Substitutions in a minibinder against an Acidithiobacillus ferrooxidans protein

The target is the uncharacterized 9.0 kDa protein in the mobE 3' region of Acidithiobacillus ferrooxidans.

Target sequence: MTTKRKVEVFSAGCPSCQTAIELVNRLACGSCEVSILDMNDINVAKRARDLGVRSVPAVAINGQLASCCSGSGIEEQALRWPRQA

Starting binder sequence: PPGRMSVASFYYDKIASIYRRYRKAPSEELRREFDKVVENMEAFEPIDPEAREKVREVKRRFIQ

All structures and changes in binding described here are computed predictions, and none has been measured.

The first candidate, Asp48Tyr, is predicted to be strongly affinity-lowering. Binder Asp48 lies in a loop and has no persistent contact with the target, yet with tyrosine there the complex can no longer be modelled with confidence. No lost contact explains this, although the loop may need a small or charged residue to hold its shape. The starting sequence remains the working design.

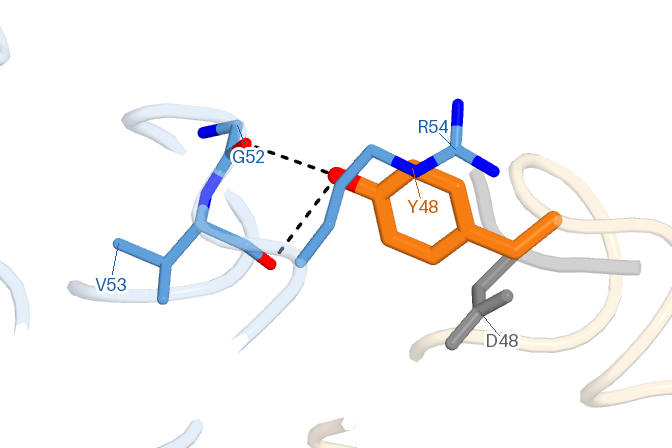
Asp48Tyr beside target Gly52, Val53 and Arg54, with the old side chain gray, the new one orange and target residues blue. Only one of the repeated predictions is pictured each time, with dashes for its possible hydrogen bonds; the text follows the consensus of the predictions, so the two can differ.

For Glu39Tyr, the predicted outcome is essentially no change in affinity. Both side chains rest against target Ile42 from the binder's second helix, so the aromatic ring appears to offer no net advantage. Elsewhere, binder Met5 gains packing against target Val56, while binder Asn40 loses it against target Ala45. The substitution is not kept.

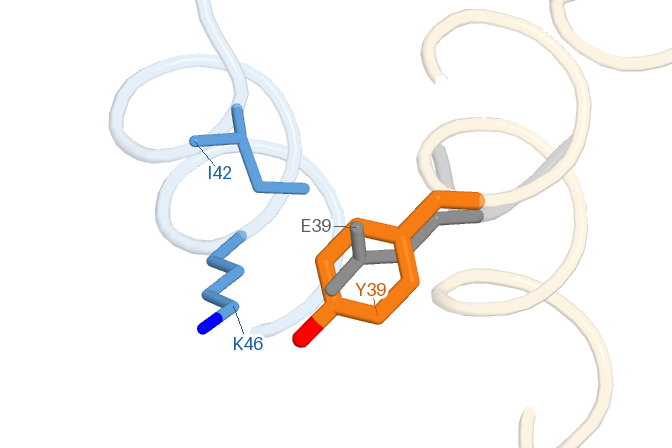
Glu39Tyr with target Ile42 and Lys46.

For binding to the target, Val7Asn is predicted to be detrimental. In the binder's first helix, Val7 nestles among target Met39, Val53, Arg54 and Ser55. Asparagine keeps the backbone hydrogen bond with Arg54 and adds side-chain bonds to the backbone of Val53 and Arg54, but gives up packing against Met39 and Val53. The new bonds probably fail to repay the cost of stripping water from an amide and losing nonpolar contact. Valine stays.

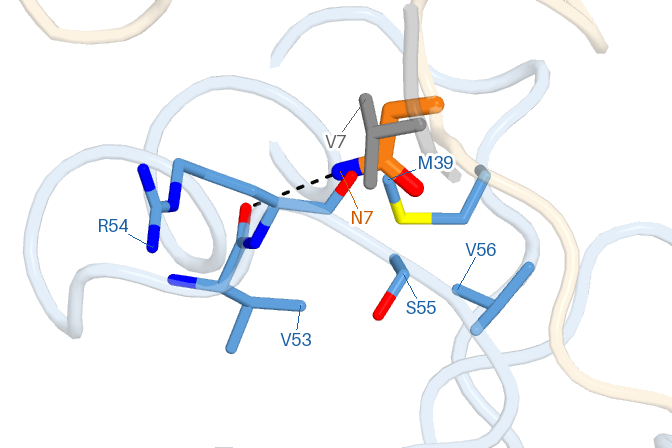
Val7Asn with target Met39 and Val53 through Val56.

Candidate Gly3Asp is modelled as affinity-preserving. This position in the binder's opening loop hydrogen-bonds to target Ser16 through its backbone, which either residue can do. Aspartate adds packing against Ser16, and binder Arg4 settles against target Cys69, Ser70 and Gly71, but the extra contacts bring no evident benefit. Glycine is retained.

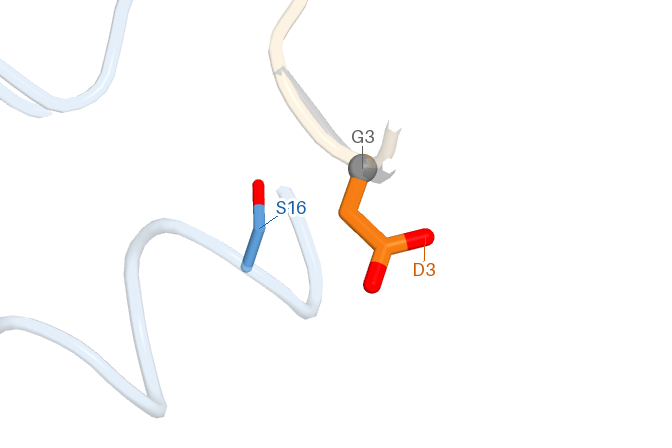
Gly3Asp with target Ser16.

For Ser9Ala together with Glu39Arg, the predicted outcome is about the same affinity. Binder position 9, in the first helix, makes no lasting contact with the target as either residue. At position 39, arginine only grazes target Ile42, against which glutamate packs. The charge reversal seems tolerated in this pairing, and neither substitution is carried forward.

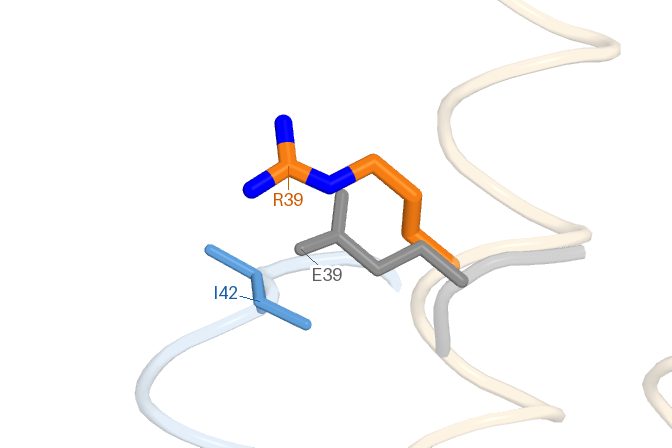
Glu39Arg with target Ile42.

For binding, Met5Ile combined with Val7Asn is predicted to be neutral. Binder loop residue 5 keeps its backbone hydrogen bond with target Val56. Asn7 this time retains contact with target Met39, and binder Phe10 and Lys14 both gain contacts with target Asn40. Since Val7Asn alone is unfavorable, isoleucine may compensate by adjusting how this segment sits. The working design is unchanged.

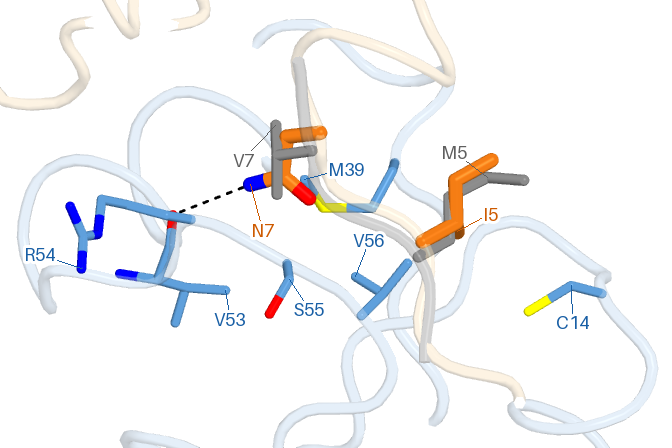
Met5Ile and Val7Asn with target Cys14, Met39 and Val53 through Val56.

The candidate carrying Ala43Leu and Phe44Met is predicted to be affinity-enhancing. In the binder's second helix, Ala43 only brushes target Arg49, whereas leucine reaches Ile42, Ala45 and Lys46 along a target helix. Met44 keeps only target Arg49 from phenylalanine's contacts with Met39, Ala45, Ala48 and Arg49. Leucine's added nonpolar surface may outweigh that loss, but the two effects cannot be separated. Both substitutions enter the working design.

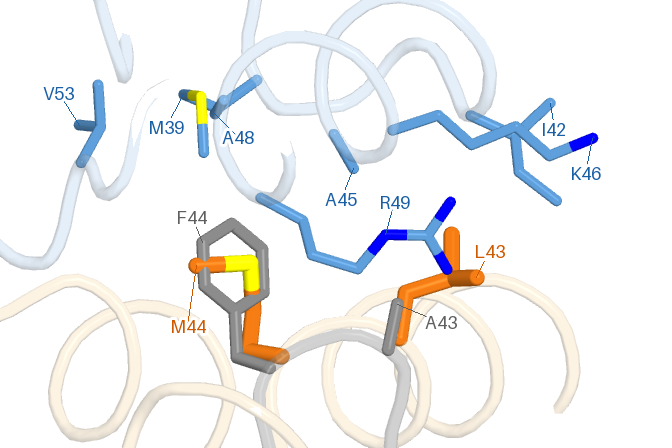
Ala43Leu and Phe44Met with target Met39, Ile42, Ala45, Lys46, Ala48 and Arg49.

For Arg31Lys, the predicted outcome is no appreciable change in affinity. The exchange preserves a positive charge at a second-helix position of the binder that does not engage the target. New packing appears elsewhere, including binder Pro2 against target Ser16, without apparent benefit. Arginine stays.

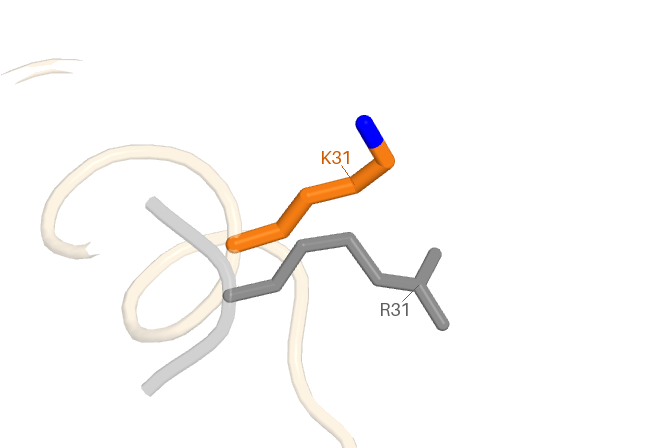
Arg31Lys, with no target residue near enough to be drawn.

For binding, Met5Ile together with Tyr11Val is predicted to be severely detrimental. Binder Tyr11, in the first helix, lies against target Met39 and hydrogen-bonds to its backbone, and the variant yields no reliable bound arrangement. Valine has neither the reach nor the hydroxyl of tyrosine. That loss is the likelier cause, since Met5Ile is tolerated alongside Val7Asn, but this pair does not isolate it. Both are discarded.

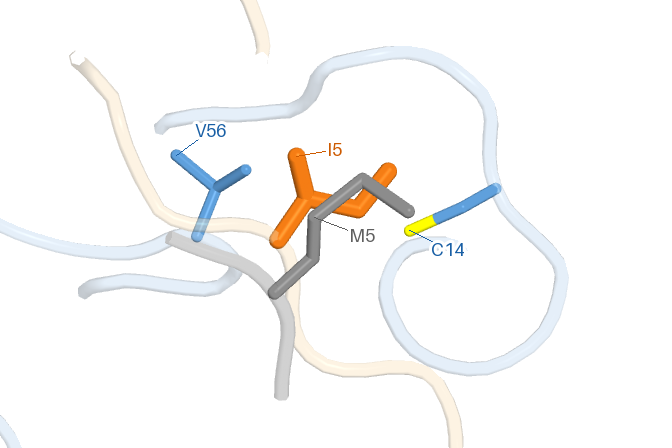
Met5Ile with target Cys14 and Val56.

Candidate Tyr19His is computed to be affinity-enhancing. Neither residue at this first-helix position of the binder holds a contact with the target, and the only interface difference is a lost hydrogen bond from binder Arg4 to the backbone of target Cys69. The contacts do not explain the gain. His19 joins the working design.

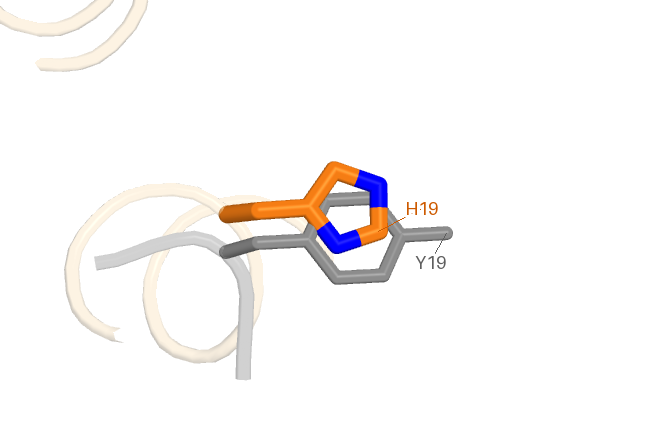
Tyr19His, with no target residue near enough to be drawn.

For Lys14Tyr, the predicted outcome is a large loss of affinity. Binder Lys14 hydrogen-bonds to target Asn40 from the first helix, whereas tyrosine scarcely meets it. Binder Phe10 also loses that neighbor, and binder Arg4 loses its bond to target Pro57. The bulky ring may shift the binder, which would also account for new contacts between binder Pro1 and target Ile74 through Glu76. Lysine is retained.

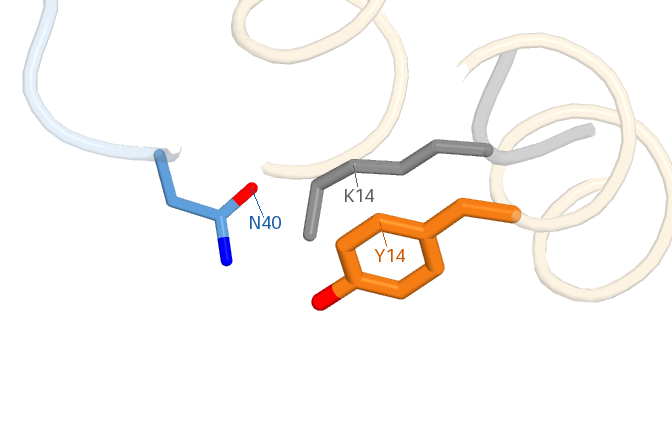
Lys14Tyr with target Asn40.

For binding, Glu39Arg on its own is predicted to be slightly beneficial. Arginine lies against target Ile42 as glutamate does, while binder Asn40 loses a hydrogen bond to target Met39 and binder Leu43 leaves target Ala45. These changes offer no clear reason for a gain. The earlier neutral result included Ser9Ala and preceded the accepted substitutions, so context may matter. Arg39 is carried forward.

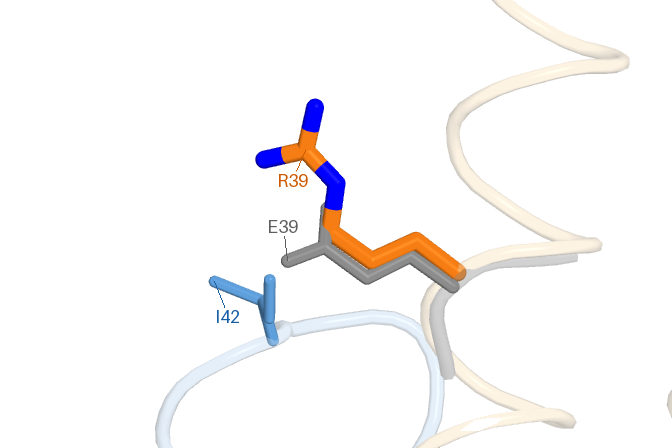
Glu39Arg beside target Ile42.

The candidate with Leu43Pro and Met44Phe is modelled as affinity-lowering. Phenylalanine recovers its broad packing against target Met39, Ala45, Ala48 and Arg49, but proline trades leucine's contacts with target Ile42 and Lys46 for packing and a backbone hydrogen bond with Arg49. Binder Phe10 and Lys14 also lose target Asn40. Proline may distort the second helix, although its effect is not isolated. Neither substitution is kept.

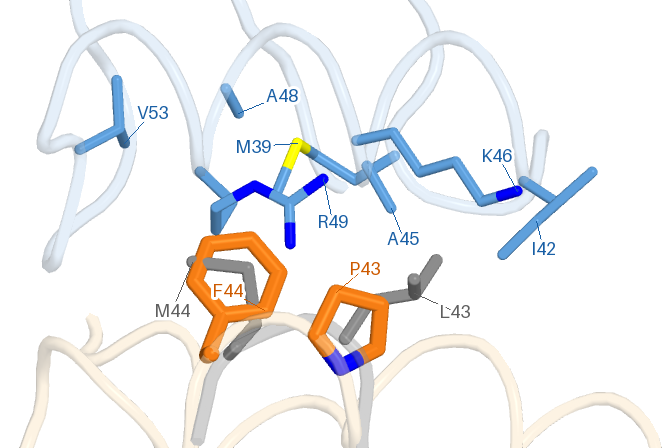
Leu43Pro and Met44Phe with target Met39, Ile42, Ala45, Lys46, Ala48 and Arg49.

For Phe10Tyr with Lys14His, the predicted outcome is roughly unchanged affinity. In the binder's first helix, tyrosine preserves the ring's packing against target Ala12 and Asn40 and adds a hydrogen bond to the latter. Histidine also bonds to target Asn40, as lysine does, which may be why it is tolerated where Tyr14 is not. The pair is not adopted.

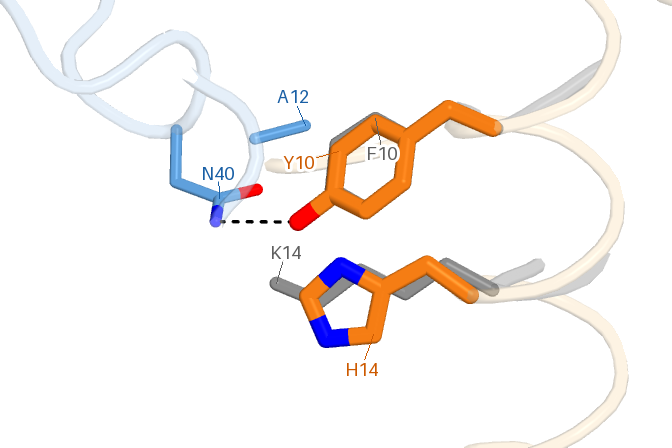
Phe10Tyr and Lys14His with target Ala12 and Asn40.

For binding, Met44Gln is predicted to be detrimental. Glutamine replaces methionine's packing against target Arg49 with a hydrogen bond to the backbone of target Ala45, and binder Arg39 loses contact with target Ile42. Because methionine and glutamine are similar in length, the result suggests that this site prefers nonpolar surface to an amide. Methionine stays.

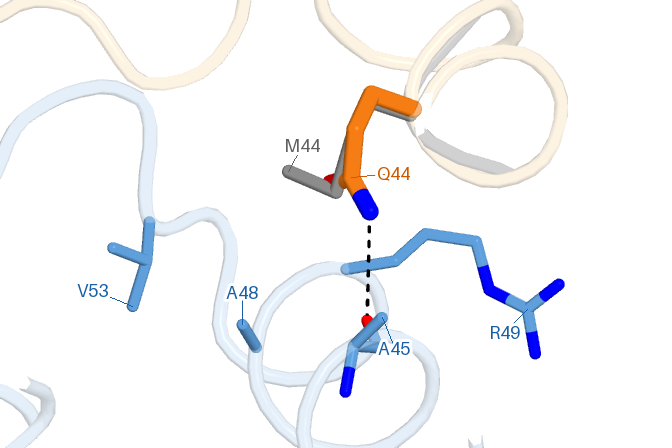
Met44Gln with target Ala45, Ala48, Arg49 and Val53.

Candidate Tyr11Met is predicted to be strongly affinity-lowering. The binder can no longer be placed confidently on the target. Methionine is large and hydrophobic, but it lacks the ring and hydroxyl with which tyrosine packs against and bonds to target Met39. This single substitution supports a central role for binder Tyr11, without showing which feature matters more. Tyrosine is retained.

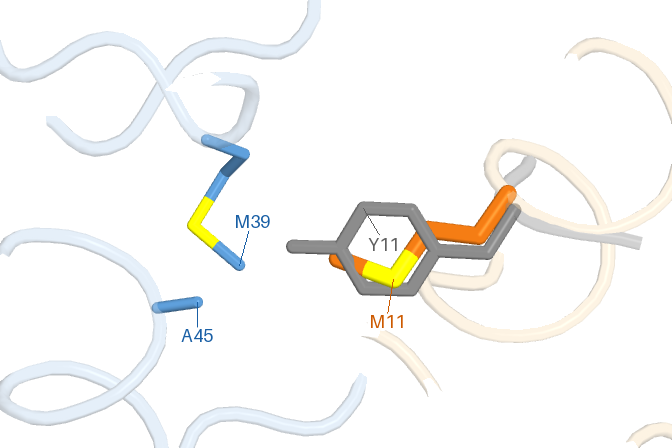
Tyr11Met with target Met39 and Ala45.

For Arg4Ser with Glu33Arg, the predicted outcome is a slight gain of affinity. In the current model, binder loop residue Arg4 hydrogen-bonds to the backbone of target Ser55, Pro57 and Cys69, whereas serine merely skims target Ser16, Ser55, Val56 and Pro57. Binder Lys14 also loses its bond to target Asn40, and binder position 33, in the second helix, has no regular partner before or after. The contacts leave the gain unexplained, and neither substitution can be credited alone. Both enter the working design.

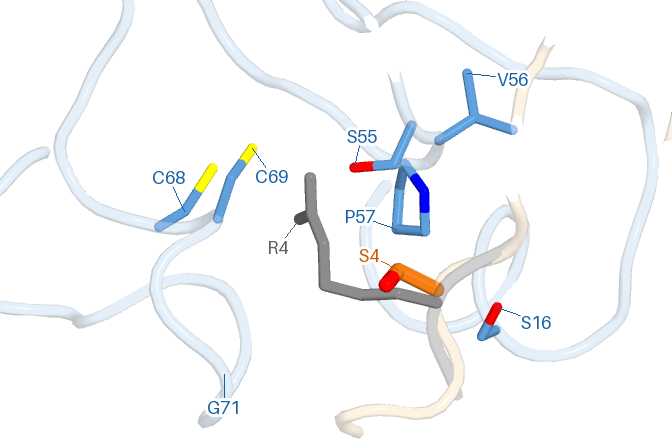
Arg4Ser with target Ser16, Ser55, Val56, Pro57 and Cys69.

For binding, Lys36Arg with Lys59Leu is predicted to be detrimental. Binder residue 36, in the second helix, touches target Asn40 only lightly in either form, and residue 59, in the third, makes no sustained contact. Binder Gly3 loses its bond to target Ser16 and binder Phe10 leaves target Asn40, while binder Pro1 and Ile47 gain contacts with target Thr19 and Arg54, respectively. The effect is probably indirect and cannot be assigned to one substitution. Neither is kept.

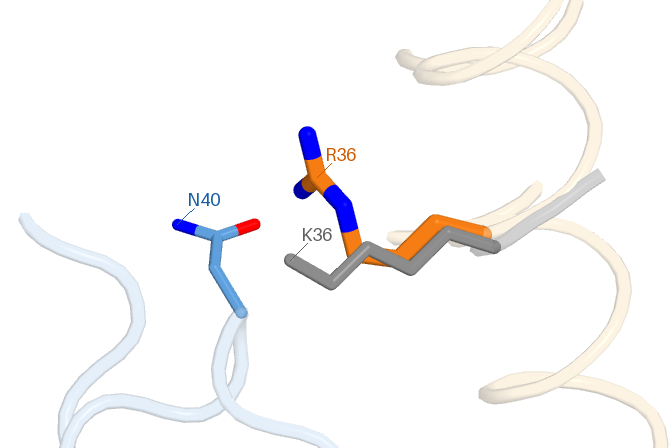
Lys36Arg with target Asn40.

The best design overall carries Arg4Ser, Tyr19His, Glu33Arg, Glu39Arg, Ala43Leu and Phe44Met. It is predicted to bind far better than the starting design, with moderate confidence in the modelled interface.

Final binder sequence: PPGSMSVASFYYDKIASIHRRYRKAPSEELRRRFDKVVRNMELMEPIDPEAREKVREVKRRFIQ

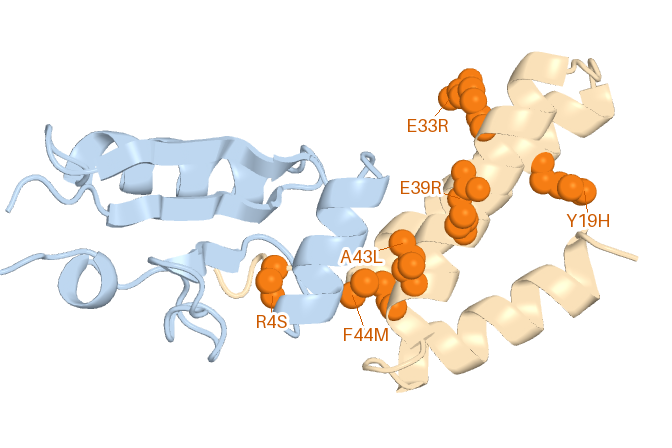
The final complex, with the target pale blue, the binder pale orange and side chains that differ from the start as orange spheres.

The predictions favor a binder that pairs with the target's loops and covers target Met39. Binder Gly3, Met5 and Val7 use their backbones to hydrogen-bond to target Ser16, Val56 and Arg54, respectively. Position 7 suits a compact nonpolar side chain, and the clearest preference is for tyrosine at position 11, packed against and bonded to target Met39. Near target Asn40, the binder accepts Phe10 with Lys14 or Tyr10 with His14. Along the target helix from Ile42 to Arg49, the favored binder pair is Leu43 with Met44, flanked by Ile47 and, with a slight advantage, Arg39.

The predictions disfavor replacing binder Tyr11, placing tyrosine at position 14 or 48, introducing Pro43 with Phe44, and combining Arg36 with Leu59. They also disfavor a lone change to an amide at binder position 7 or 44, where hydrogen bonds are gained at the expense of packing. More contacts do not reliably mean better predicted binding, and His19 and the pair of Ser4 and Arg33 are favored for reasons the interface does not reveal.